# Antibody variants against a Fis family transcriptional regulator

The target is a Fis family transcriptional regulator from Alteromonadales, possibly a single domain of it: MTKTQKQRDKQIRAALTKACESIKDSVAGFSYLTHTVDLNNEANTLKVNCYFEDTIVLNNADSEIEHLKSIILSQLASIKLPIKPSHIVFFAN

Its site is mostly helical, with adjoining loop residues, and mixes hydrophobic, polar and charged side chains.

The starting binder is an antibody Fv: VH: QVQLQESGPGLVKPSETLSLTCTVSGFSRSYKVDHWVRQAPGKGLEWLGVIYFVTVAVYNTPFTSRLTISVDTSKNQFSLKLSSVTAADTAVYYCAREVDDALLHWGQGTLVTVSS VL: EIVLTQSPDFQSVTPKEKVTITCRASQSVIKSLHWYQQKPDQSPKLLIKHASTLESGIPSRFSGSGSGTDFTLTINSLEAEDAATYYCQQGYGVLLTFGQGTKLEIK

Co-folded model of the target and the binder:
């Protein structure tokens, strides 16, 4: 990675860390998130995988999914990285 | 059963701001994906922008300096403001709601004419 | 910007014939390609989503195919009510784009 890419990678990780912390404060049973990205094509390739503690918690959170996506989208927008909501996917551990 | 309806002035003077509201009725939640699309007379469809879940707007490149999309969740409405209009902005304006990644629900459209 | 080019721009067709409309993308959109019908003085209506999935309530004479850059809308046995303008739209990019439209008229 170039020096510019390393800095951008840090910005993305920081934004997603803030989103993760906000999600944990607002929704019970959220565990963690991970991401993948091609730094040469960020907006089209950034994928955020979000994990709930189990399938029961995930099913109960169905009404919260749009809110959780909005938290992530807002943090990414703050670093000028709008992505499609479909790139944010939810799982159970 | 989601229904969308555009409203606003049909005539706007050049250099002024075009302002439209889309009212959503039927079952609706504040965390939806809503779009504005326009169509100049006799021309094709032109995507203007989207607002994701009331918080993040993305605009088509030619409009980034002139376009604002916003939401009023208490009224189940989202709005478009397009500043510094010219005759080239004369069009039918549609609001649309995305479902399953496609534009499923459309308003009936409202003609906005930009003229002195 | 992902440019969508439709062919033809205009076609005059006889009822009951098969009609094919194409949409070519300037870069791959995978299967994120949707088709709309717009009759005169009406709003666009979603026909096909994700290249090939027929929307609920749309007649089975409509079908879609393709992936990547080349997509096709087919009307099998055209009806008089199918006279309209047809648009493709890609949703792969963050910025959505429409094709220029294909107008079908009945002979």
């Amino acid at each position: 990675m170039t020096k510019t890419q390393k800095q951008r990678d840090k910005q993305i990780r920081a934004a997603l860390t803030k989103a993760c912390e906000s999600i944990k404060d607002s929704v019970a049973g959220f565990s963690y998130l991970t991401h993948t990205v091609d730094l040469n094509n960020e907006a089209n390739t950034l994928k955020v995988n979000c994990y709930f503690e189990d399938t029961i918690v995930l099913n109960n959170a169905d009404s919260e999914i749009e809110h959780l996506k909005s938290i992530i989208l807002s943090q990414l927008a703050s670093i000028k990285l709008p992505i499609k909501p479909s790139h944010i996917v939810f799982f159970a551990n | 059963q989601v229904q969308l309806q555009e409203s606003g002035p049909g005539l706007v003077k050049p250099s002024e701001t075009l302002s439209l509201t889309c009212t959503v009725s039927g079952f609706s939640r504040s965390y939806k994906v809503d779009h504005w699309v326009r169509q100049a007379p006799g021309k094709g469809l032109e995507w203007l922008g989207v607002i994701y879940f009331v918080t993040v707007a993305v605009y088509n490149t030619p409009f980034t300096s002139r376009l604002t999309i916003s939401v009023d969740t208490s009224k189940n409405q989202f709005s478009l403001k397009l500043s510094s209009v010219t005759a080239a902005d004369t069009a039918v304006y549609y609001c649309a709601r995305e479902v399953d990644d496609a534009l499923l629900h459309w308003g009936q459209g409202t003609l906005v004419t930009v003229s002195s | 910007e992902i440019v969508l080019t439709q062919s033809p721009d205009f076609q005059s067709v006889t009822p009951k014939e098969k009609v094919t409309i194409t949409c070519r993308a300037s870069q791959s959109v995978i299967k994120s390609l949707h088709w709309y019908q717009q009759k005169p003085d009406q709003s666009p209506k979603l026909l096909i989503k994700h290249a090939s999935t027929l929307e609920s309530g749309i007649p089975s004479r409509f079908s879609g195919s393709g992936s990547g850059t080349d997509f096709t809308l087919t009307i099998n046995s055209l009806e008089a009510e199918d006279a309209a303008t047809y648009y493709c739209q890609q949703g792969y990019g963050v910025l959505l784009t429409f094709g220029q439209g294909t107008k079908l008229e009945i002979k």

Antibody residues are marked heavy or light and numbered sequentially along each chain; unmarked residues belong to the target. At the start, the heavy chain meets E66, K69, L73, P82 and P85, while the light chain meets N44, I83 and K84.

All structures and effects on binding here are predicted by a model, not measured in a laboratory. Each candidate is made from, and compared with, the best design so far, called the incumbent.

## Heavy V58L

Problem: What does a longer aliphatic side chain do at this CDR-H2 position?

Solution: Heavy V58L is about as likely to bind, by the model, so the incumbent stays. Leucine rests against P82 as valine does, suggesting that either suits this hydrophobic contact.

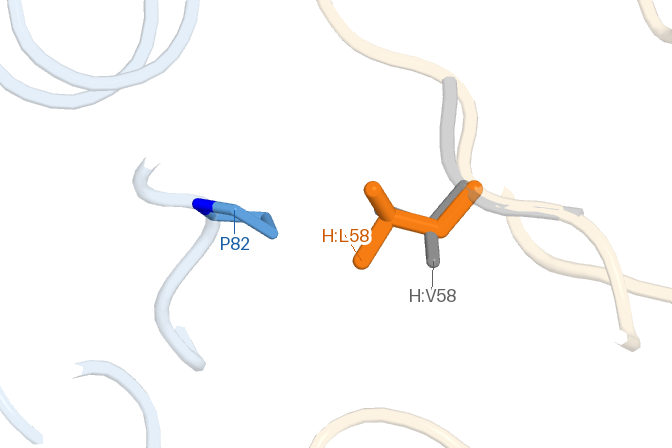
Heavy V58L beside P82, with the old side chain gray, the new one orange and the target blue. In every panel, a dashed line is a polar contact in that particular model; the discussion ignores those that don't recur across predictions.

## Heavy F53L + light G91L

Problem: What happens when leucines replace a CDR-H2 phenylalanine and a CDR-L3 glycine?

Solution: The model finds heavy F53L + light G91L far less likely to bind. In the incumbent, heavy F53 lies against E66, K69, L73 and P85, and light G91 makes a backbone hydrogen bond with K84. The candidate cannot be placed reliably, and neither mutation can be blamed alone.

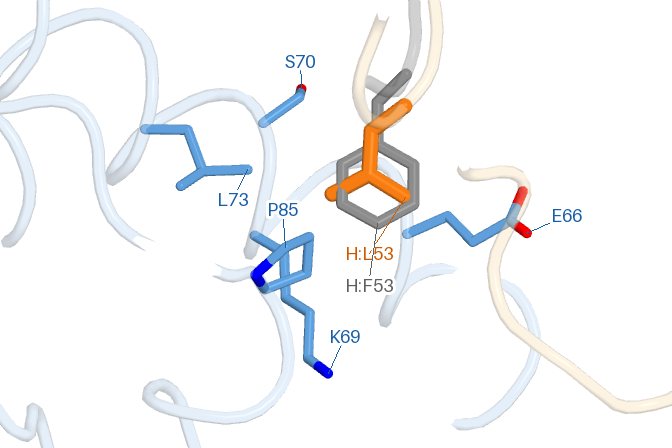
Heavy F53L with E66, K69, S70, L73 and P85.

## Light K31T + light G93A

Problem: How does the design fare with a charge removed from CDR-L1 and a methyl group added to CDR-L3?

Solution: Light K31T + light G93A is more likely to bind, by the model, and becomes the incumbent. Light position 31 has no lasting target contact with either residue, and light position 93 grazes N44 and K84 before and after. The contacts explain neither the gain nor which mutation supplies it.

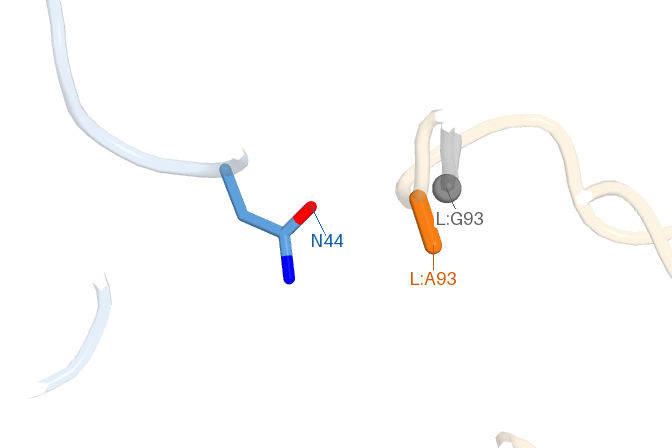
Light G93A near N44.

## Heavy D101L

Problem: What follows when a CDR-H3 aspartate becomes hydrophobic?

Solution: Heavy D101L makes predicted binding much less likely. The aspartate hydrogen-bonds to S86, which a leucine side chain cannot do, and the candidate has no dependable docked position. A polar group probably suits this spot, though that bond may not be the whole reason.

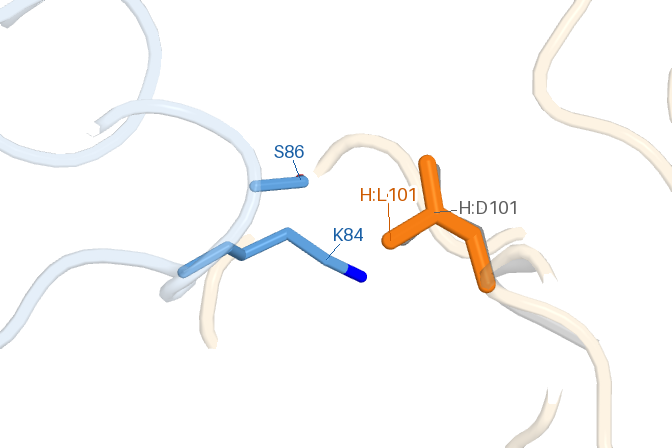
Heavy D101L laid onto the incumbent's pose, with K84 and S86.

## Light Y92G

Problem: What is the effect of removing this CDR-L3 side chain?

Solution: With light Y92G, the model rates binding far less likely. Tyrosine sits against N44, whereas glycine only brushes A43 and N44. The broad ring seems to supply a contact surface that bare backbone cannot replace.

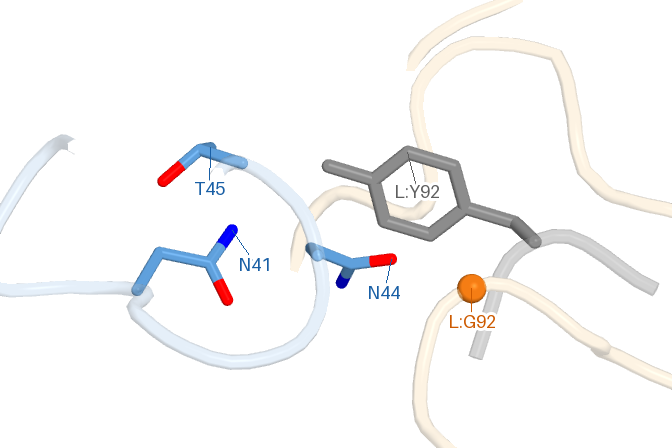
Light Y92G with N41, N44 and T45.

## Light L96D

Problem: How does an acid in place of this CDR-L3 leucine compare?

Solution: Light L96D is less likely to bind, by the model. Leucine makes only a glancing contact with K84, while aspartate forms a salt bridge with it. The cost of drawing a charged group out of water may outweigh the new pairing.

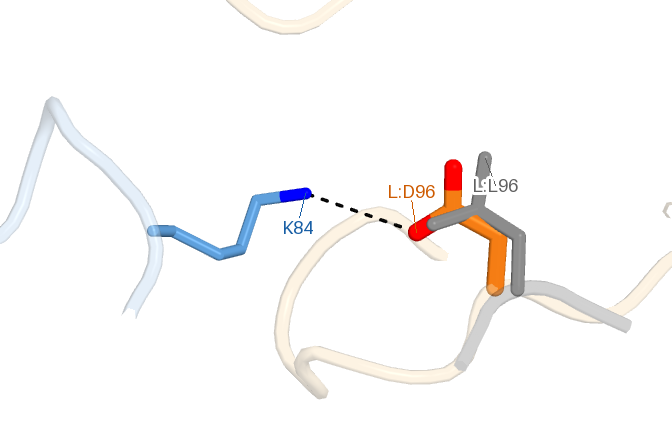
Light L96D beside K84.

## Heavy V56W

Problem: What does a large aromatic ring do in place of this CDR-H2 valine?

Solution: Heavy V56W sharply lowers the modelled likelihood of binding. Valine nestles against L73 and A77; tryptophan keeps A77 but trades L73 for P82. Heavy F53 also loses K69, and heavy Y31 leaves I65 while gaining P85 and a backbone hydrogen bond with E66. The bulk appears to shift the surrounding fit.

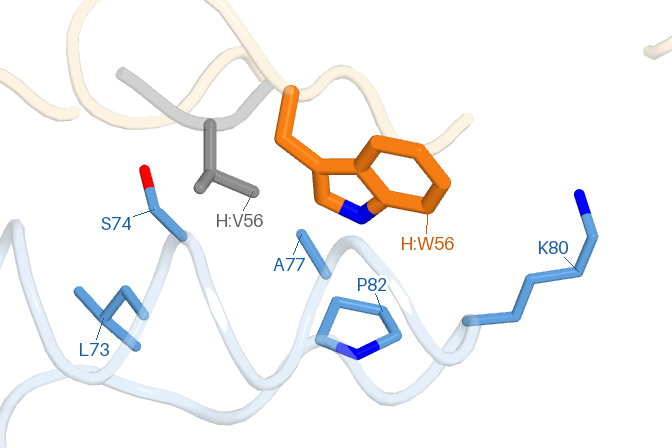
Heavy V56W among L73, S74, A77, K80 and P82.

## Heavy Y52E

Problem: How does glutamate compare with tyrosine in CDR-H2?

Solution: Heavy Y52E is predicted to be much less likely to bind. Tyrosine covers L73 and P85, and with glutamate the model finds no convincing arrangement. A carboxylate is probably a poor partner for these nonpolar side chains.

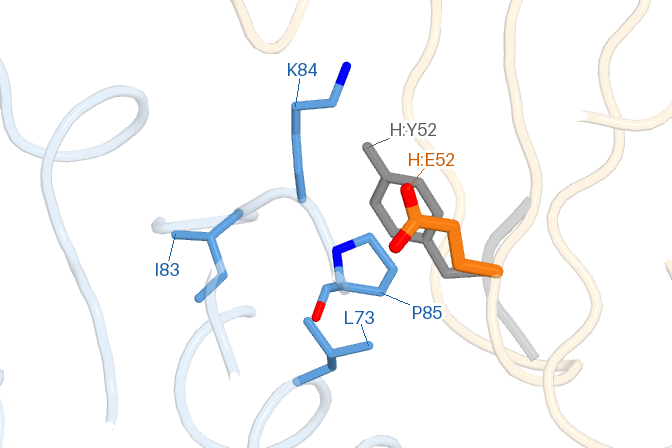
Heavy Y52E laid onto the incumbent's pose, with L73, I83, K84 and P85.

## Heavy V54T

Problem: What comes of exchanging a methyl group for a hydroxyl in CDR-H2?

Solution: Heavy V54T raises the predicted likelihood of binding and is carried forward. Neither residue consistently touches the target. Nearby, heavy V56 moves from A77 to S74, and heavy D101 loses its hydrogen bond to S86. These shifts do not clearly account for the gain.

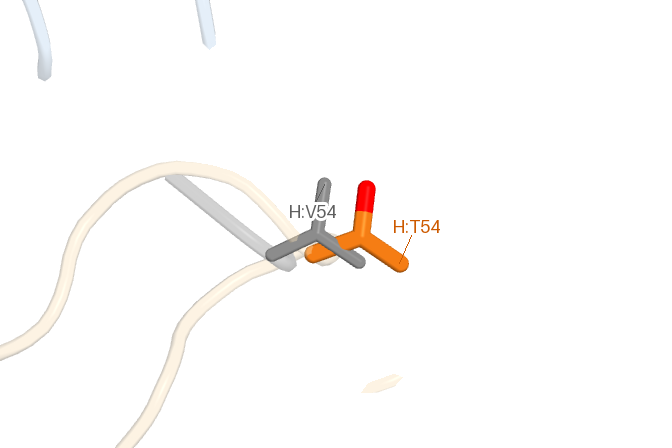
Heavy V54T, with no target residue close enough to draw.

## Heavy S30G

Problem: What happens when this CDR-H1 serine loses its side chain?

Solution: Heavy S30G leaves the design less likely to bind, by the model. Both residues merely skim E66, so the contacts offer no explanation.

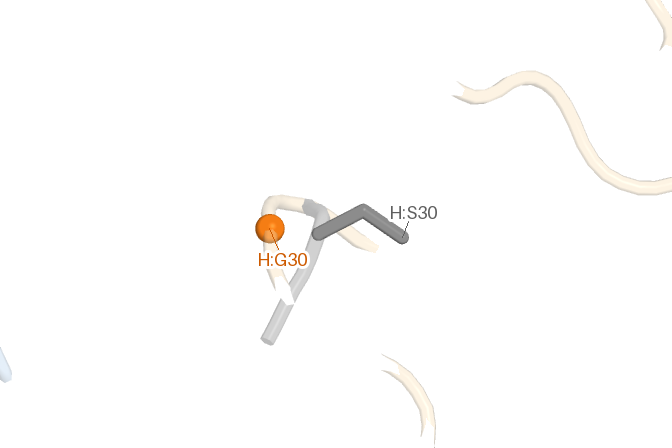
Heavy S30G, with no target residue near enough to show.

## Heavy F53I

Problem: How does a branched aliphatic side chain compare with the CDR-H2 phenylalanine?

Solution: The model judges heavy F53I far less likely to bind. Phenylalanine spans E66, K69, S70, L73 and P85, while the isoleucine candidate has no reliable placement. Branching next to the backbone may fit this loop or surface badly.

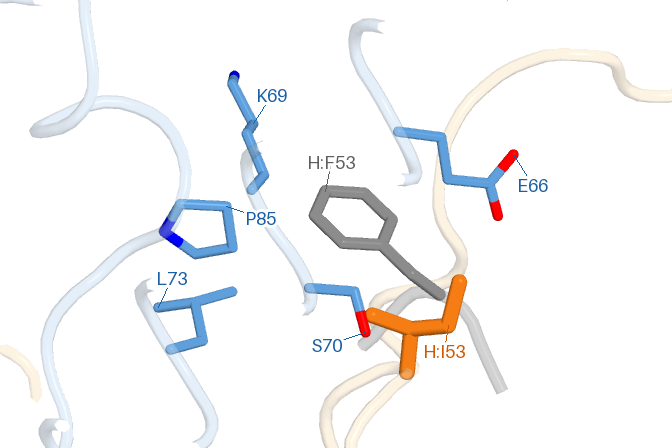
Heavy F53I with E66, K69, S70, L73 and P85.

## Heavy S28T

Problem: What does an extra methyl group do at this CDR-H1 position?

Solution: Heavy S28T leaves the predicted chance of binding essentially unchanged, and the incumbent stays. Neither residue holds a target contact, and heavy V56 loses S74 at no evident cost.

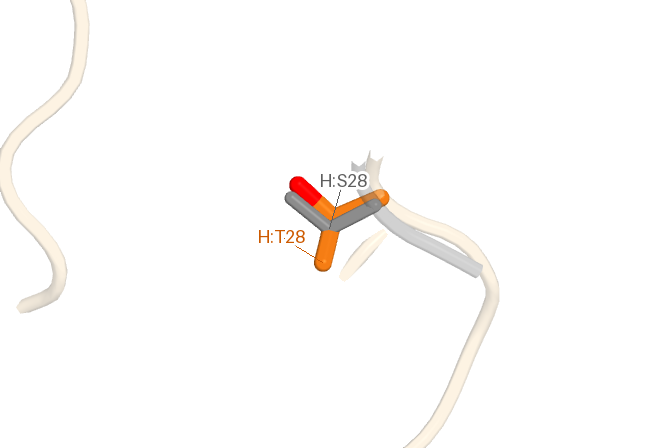
Heavy S28T, with no target residue close enough to draw.

## Heavy K32Y

Problem: What follows when a CDR-H1 lysine becomes aromatic?

Solution: Heavy K32Y is less likely to bind in the model. Lysine has a backbone hydrogen bond with E66, whereas tyrosine makes no persistent contact. Heavy R29 gains a salt bridge with E66, heavy Y31 moves from I65 to H67, and heavy V56 moves from S74 to A77. The new contacts apparently do not make up for the old.

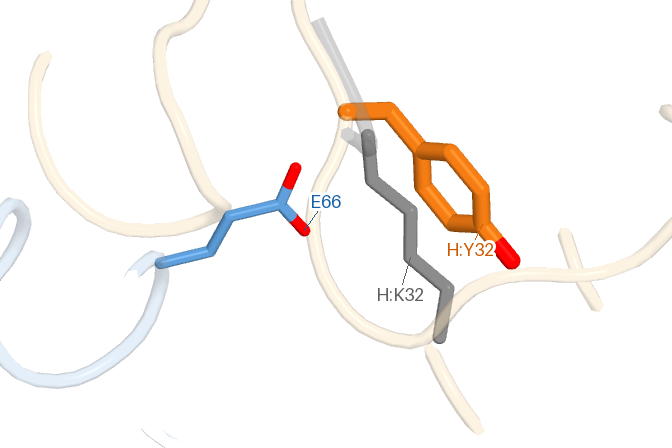
Heavy K32Y near E66.

## Light A93Y

Problem: How does the design respond to a much larger residue at this CDR-L3 position?

Solution: Light A93Y makes binding far less likely, by the model. Alanine grazes N44 and K84, while tyrosine presses against N44. That firmer contact does not explain the loss, though the ring may be hard for the loop to accommodate.

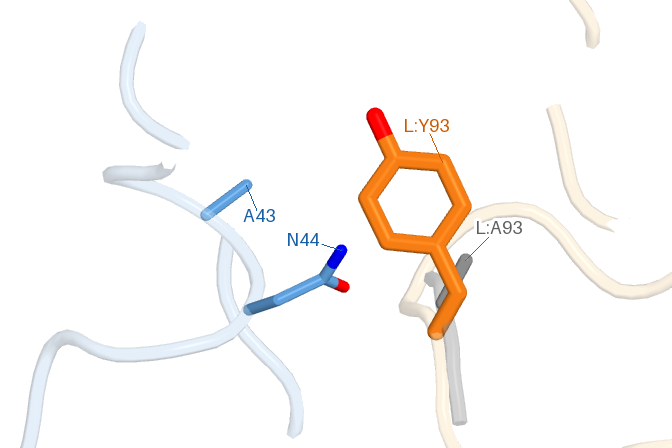
Light A93Y with A43 and N44.

## Heavy F53G

Problem: What happens when glycine replaces the CDR-H2 phenylalanine?

Solution: Heavy F53G is more likely to bind, by the model, and becomes the incumbent. Glycine gives up the ring's contacts with E66, K69, S70, L73 and P85. Heavy Y31, however, leaves I65, settles against K69 and L73, and hydrogen-bonds to S70. Heavy Y52 loses L73, and heavy K32 loses its backbone bond with E66. Glycine plausibly frees room for heavy Y31 to cover the helix, room that leucine or isoleucine would still occupy.

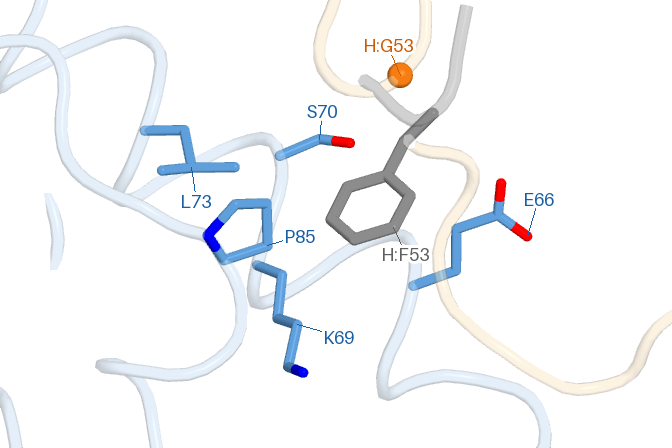
Heavy F53G with E66, K69, S70, L73 and P85.

## Heavy S30G alongside heavy G53

Problem: How does this CDR-H1 mutation fare in the current incumbent?

Solution: Heavy S30G now leaves predicted binding about as likely, and is not kept. Serine has no stable target contact here, and glycine just brushes E66, while heavy Y31 loses its hydrogen bond to S70. The same mutation is unfavorable earlier, so its effect seems to depend on its surroundings.

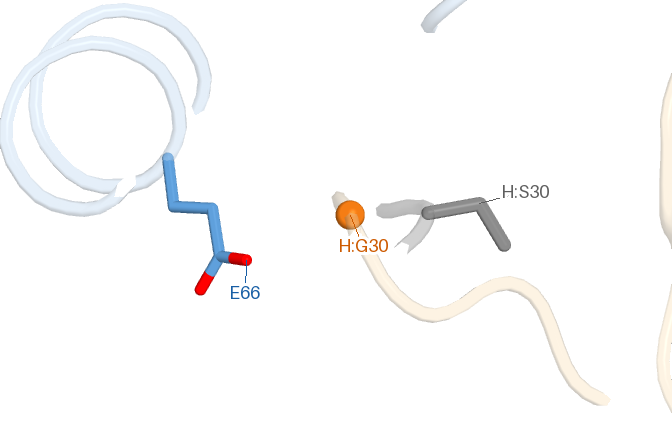
Heavy S30G near E66.

## Heavy Y31R + heavy Y52D

Problem: What results when tyrosines in CDR-H1 and CDR-H2 become charged residues?

Solution: Heavy Y31R + heavy Y52D is much less likely to bind, according to the model. Heavy Y31 lies against E66, K69, L73 and P85 and hydrogen-bonds to S70, while heavy Y52 covers I83, K84 and P85. The candidate cannot be docked with confidence. Lost aromatic packing is a plausible cause, but the mutations' shares cannot be separated.

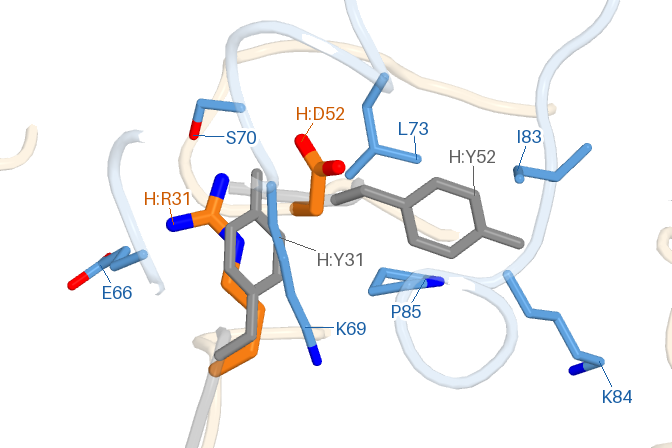
Heavy Y31R + heavy Y52D laid onto the incumbent's pose, with E66, K69, S70, L73, I83, K84 and P85.

## The final design and what the target wants

The best design carries heavy F53G + heavy V54T + light K31T + light G93A: VH: QVQLQESGPGLVKPSETLSLTCTVSGFSRSYKVDHWVRQAPGKGLEWLGVIYGTTVAVYNTPFTSRLTISVDTSKNQFSLKLSSVTAADTAVYYCAREVDDALLHWGQGTLVTVSS VL: EIVLTQSPDFQSVTPKEKVTITCRASQSVITSLHWYQQKPDQSPKLLIKHASTLESGIPSRFSGSGSGTDFTLTINSLEAEDAATYYCQQGYAVLLTFGQGTKLEIK

By the model, it is far more likely to bind than the start, and its interface is predicted with moderate confidence.

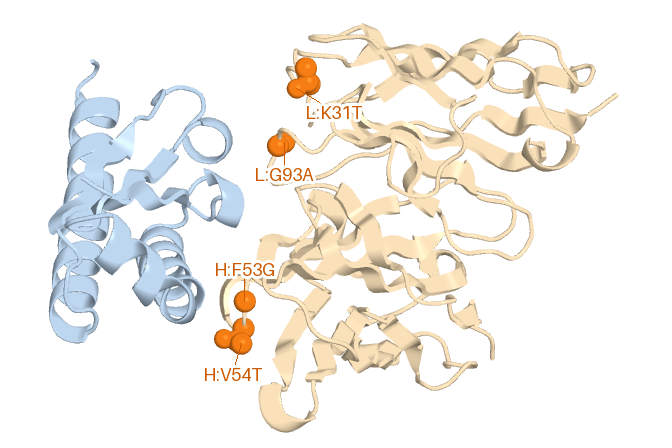
The final complex, with the target pale blue, the binder pale orange and side chains that differ from the start as orange spheres.

The predictions favor aromatic cover around L73 and P85, with heavy Y31 along the helix and heavy Y52 over I83 to P85. Glycine is the preferred residue tried at heavy 53, apparently because it makes room for heavy Y31. Modest aliphatic side chains complete the patch: heavy V33 on P85, heavy V56 on L73 and A77, and valine or leucine at heavy 58 on P82. Threonine is favored over valine at heavy 54, without a direct contact.

On the polar side, the predictions favor keeping heavy D101 near S86 and light Y92 against N44, where it also hydrogen-bonds to N41. The small light G91 and light A93 make backbone hydrogen bonds with K84, while light V94 makes one with N44 and rests on I83.

The model disfavors bulky rings at heavy 56 and light 93, acids at heavy 52 and light 96, isoleucine at heavy 53, tyrosine at heavy 32, leucine at heavy 101 and glycine at light 92. A new salt bridge or firmer contact does not by itself improve predicted binding, so each mutation is best judged together with what its neighbors gain and lose.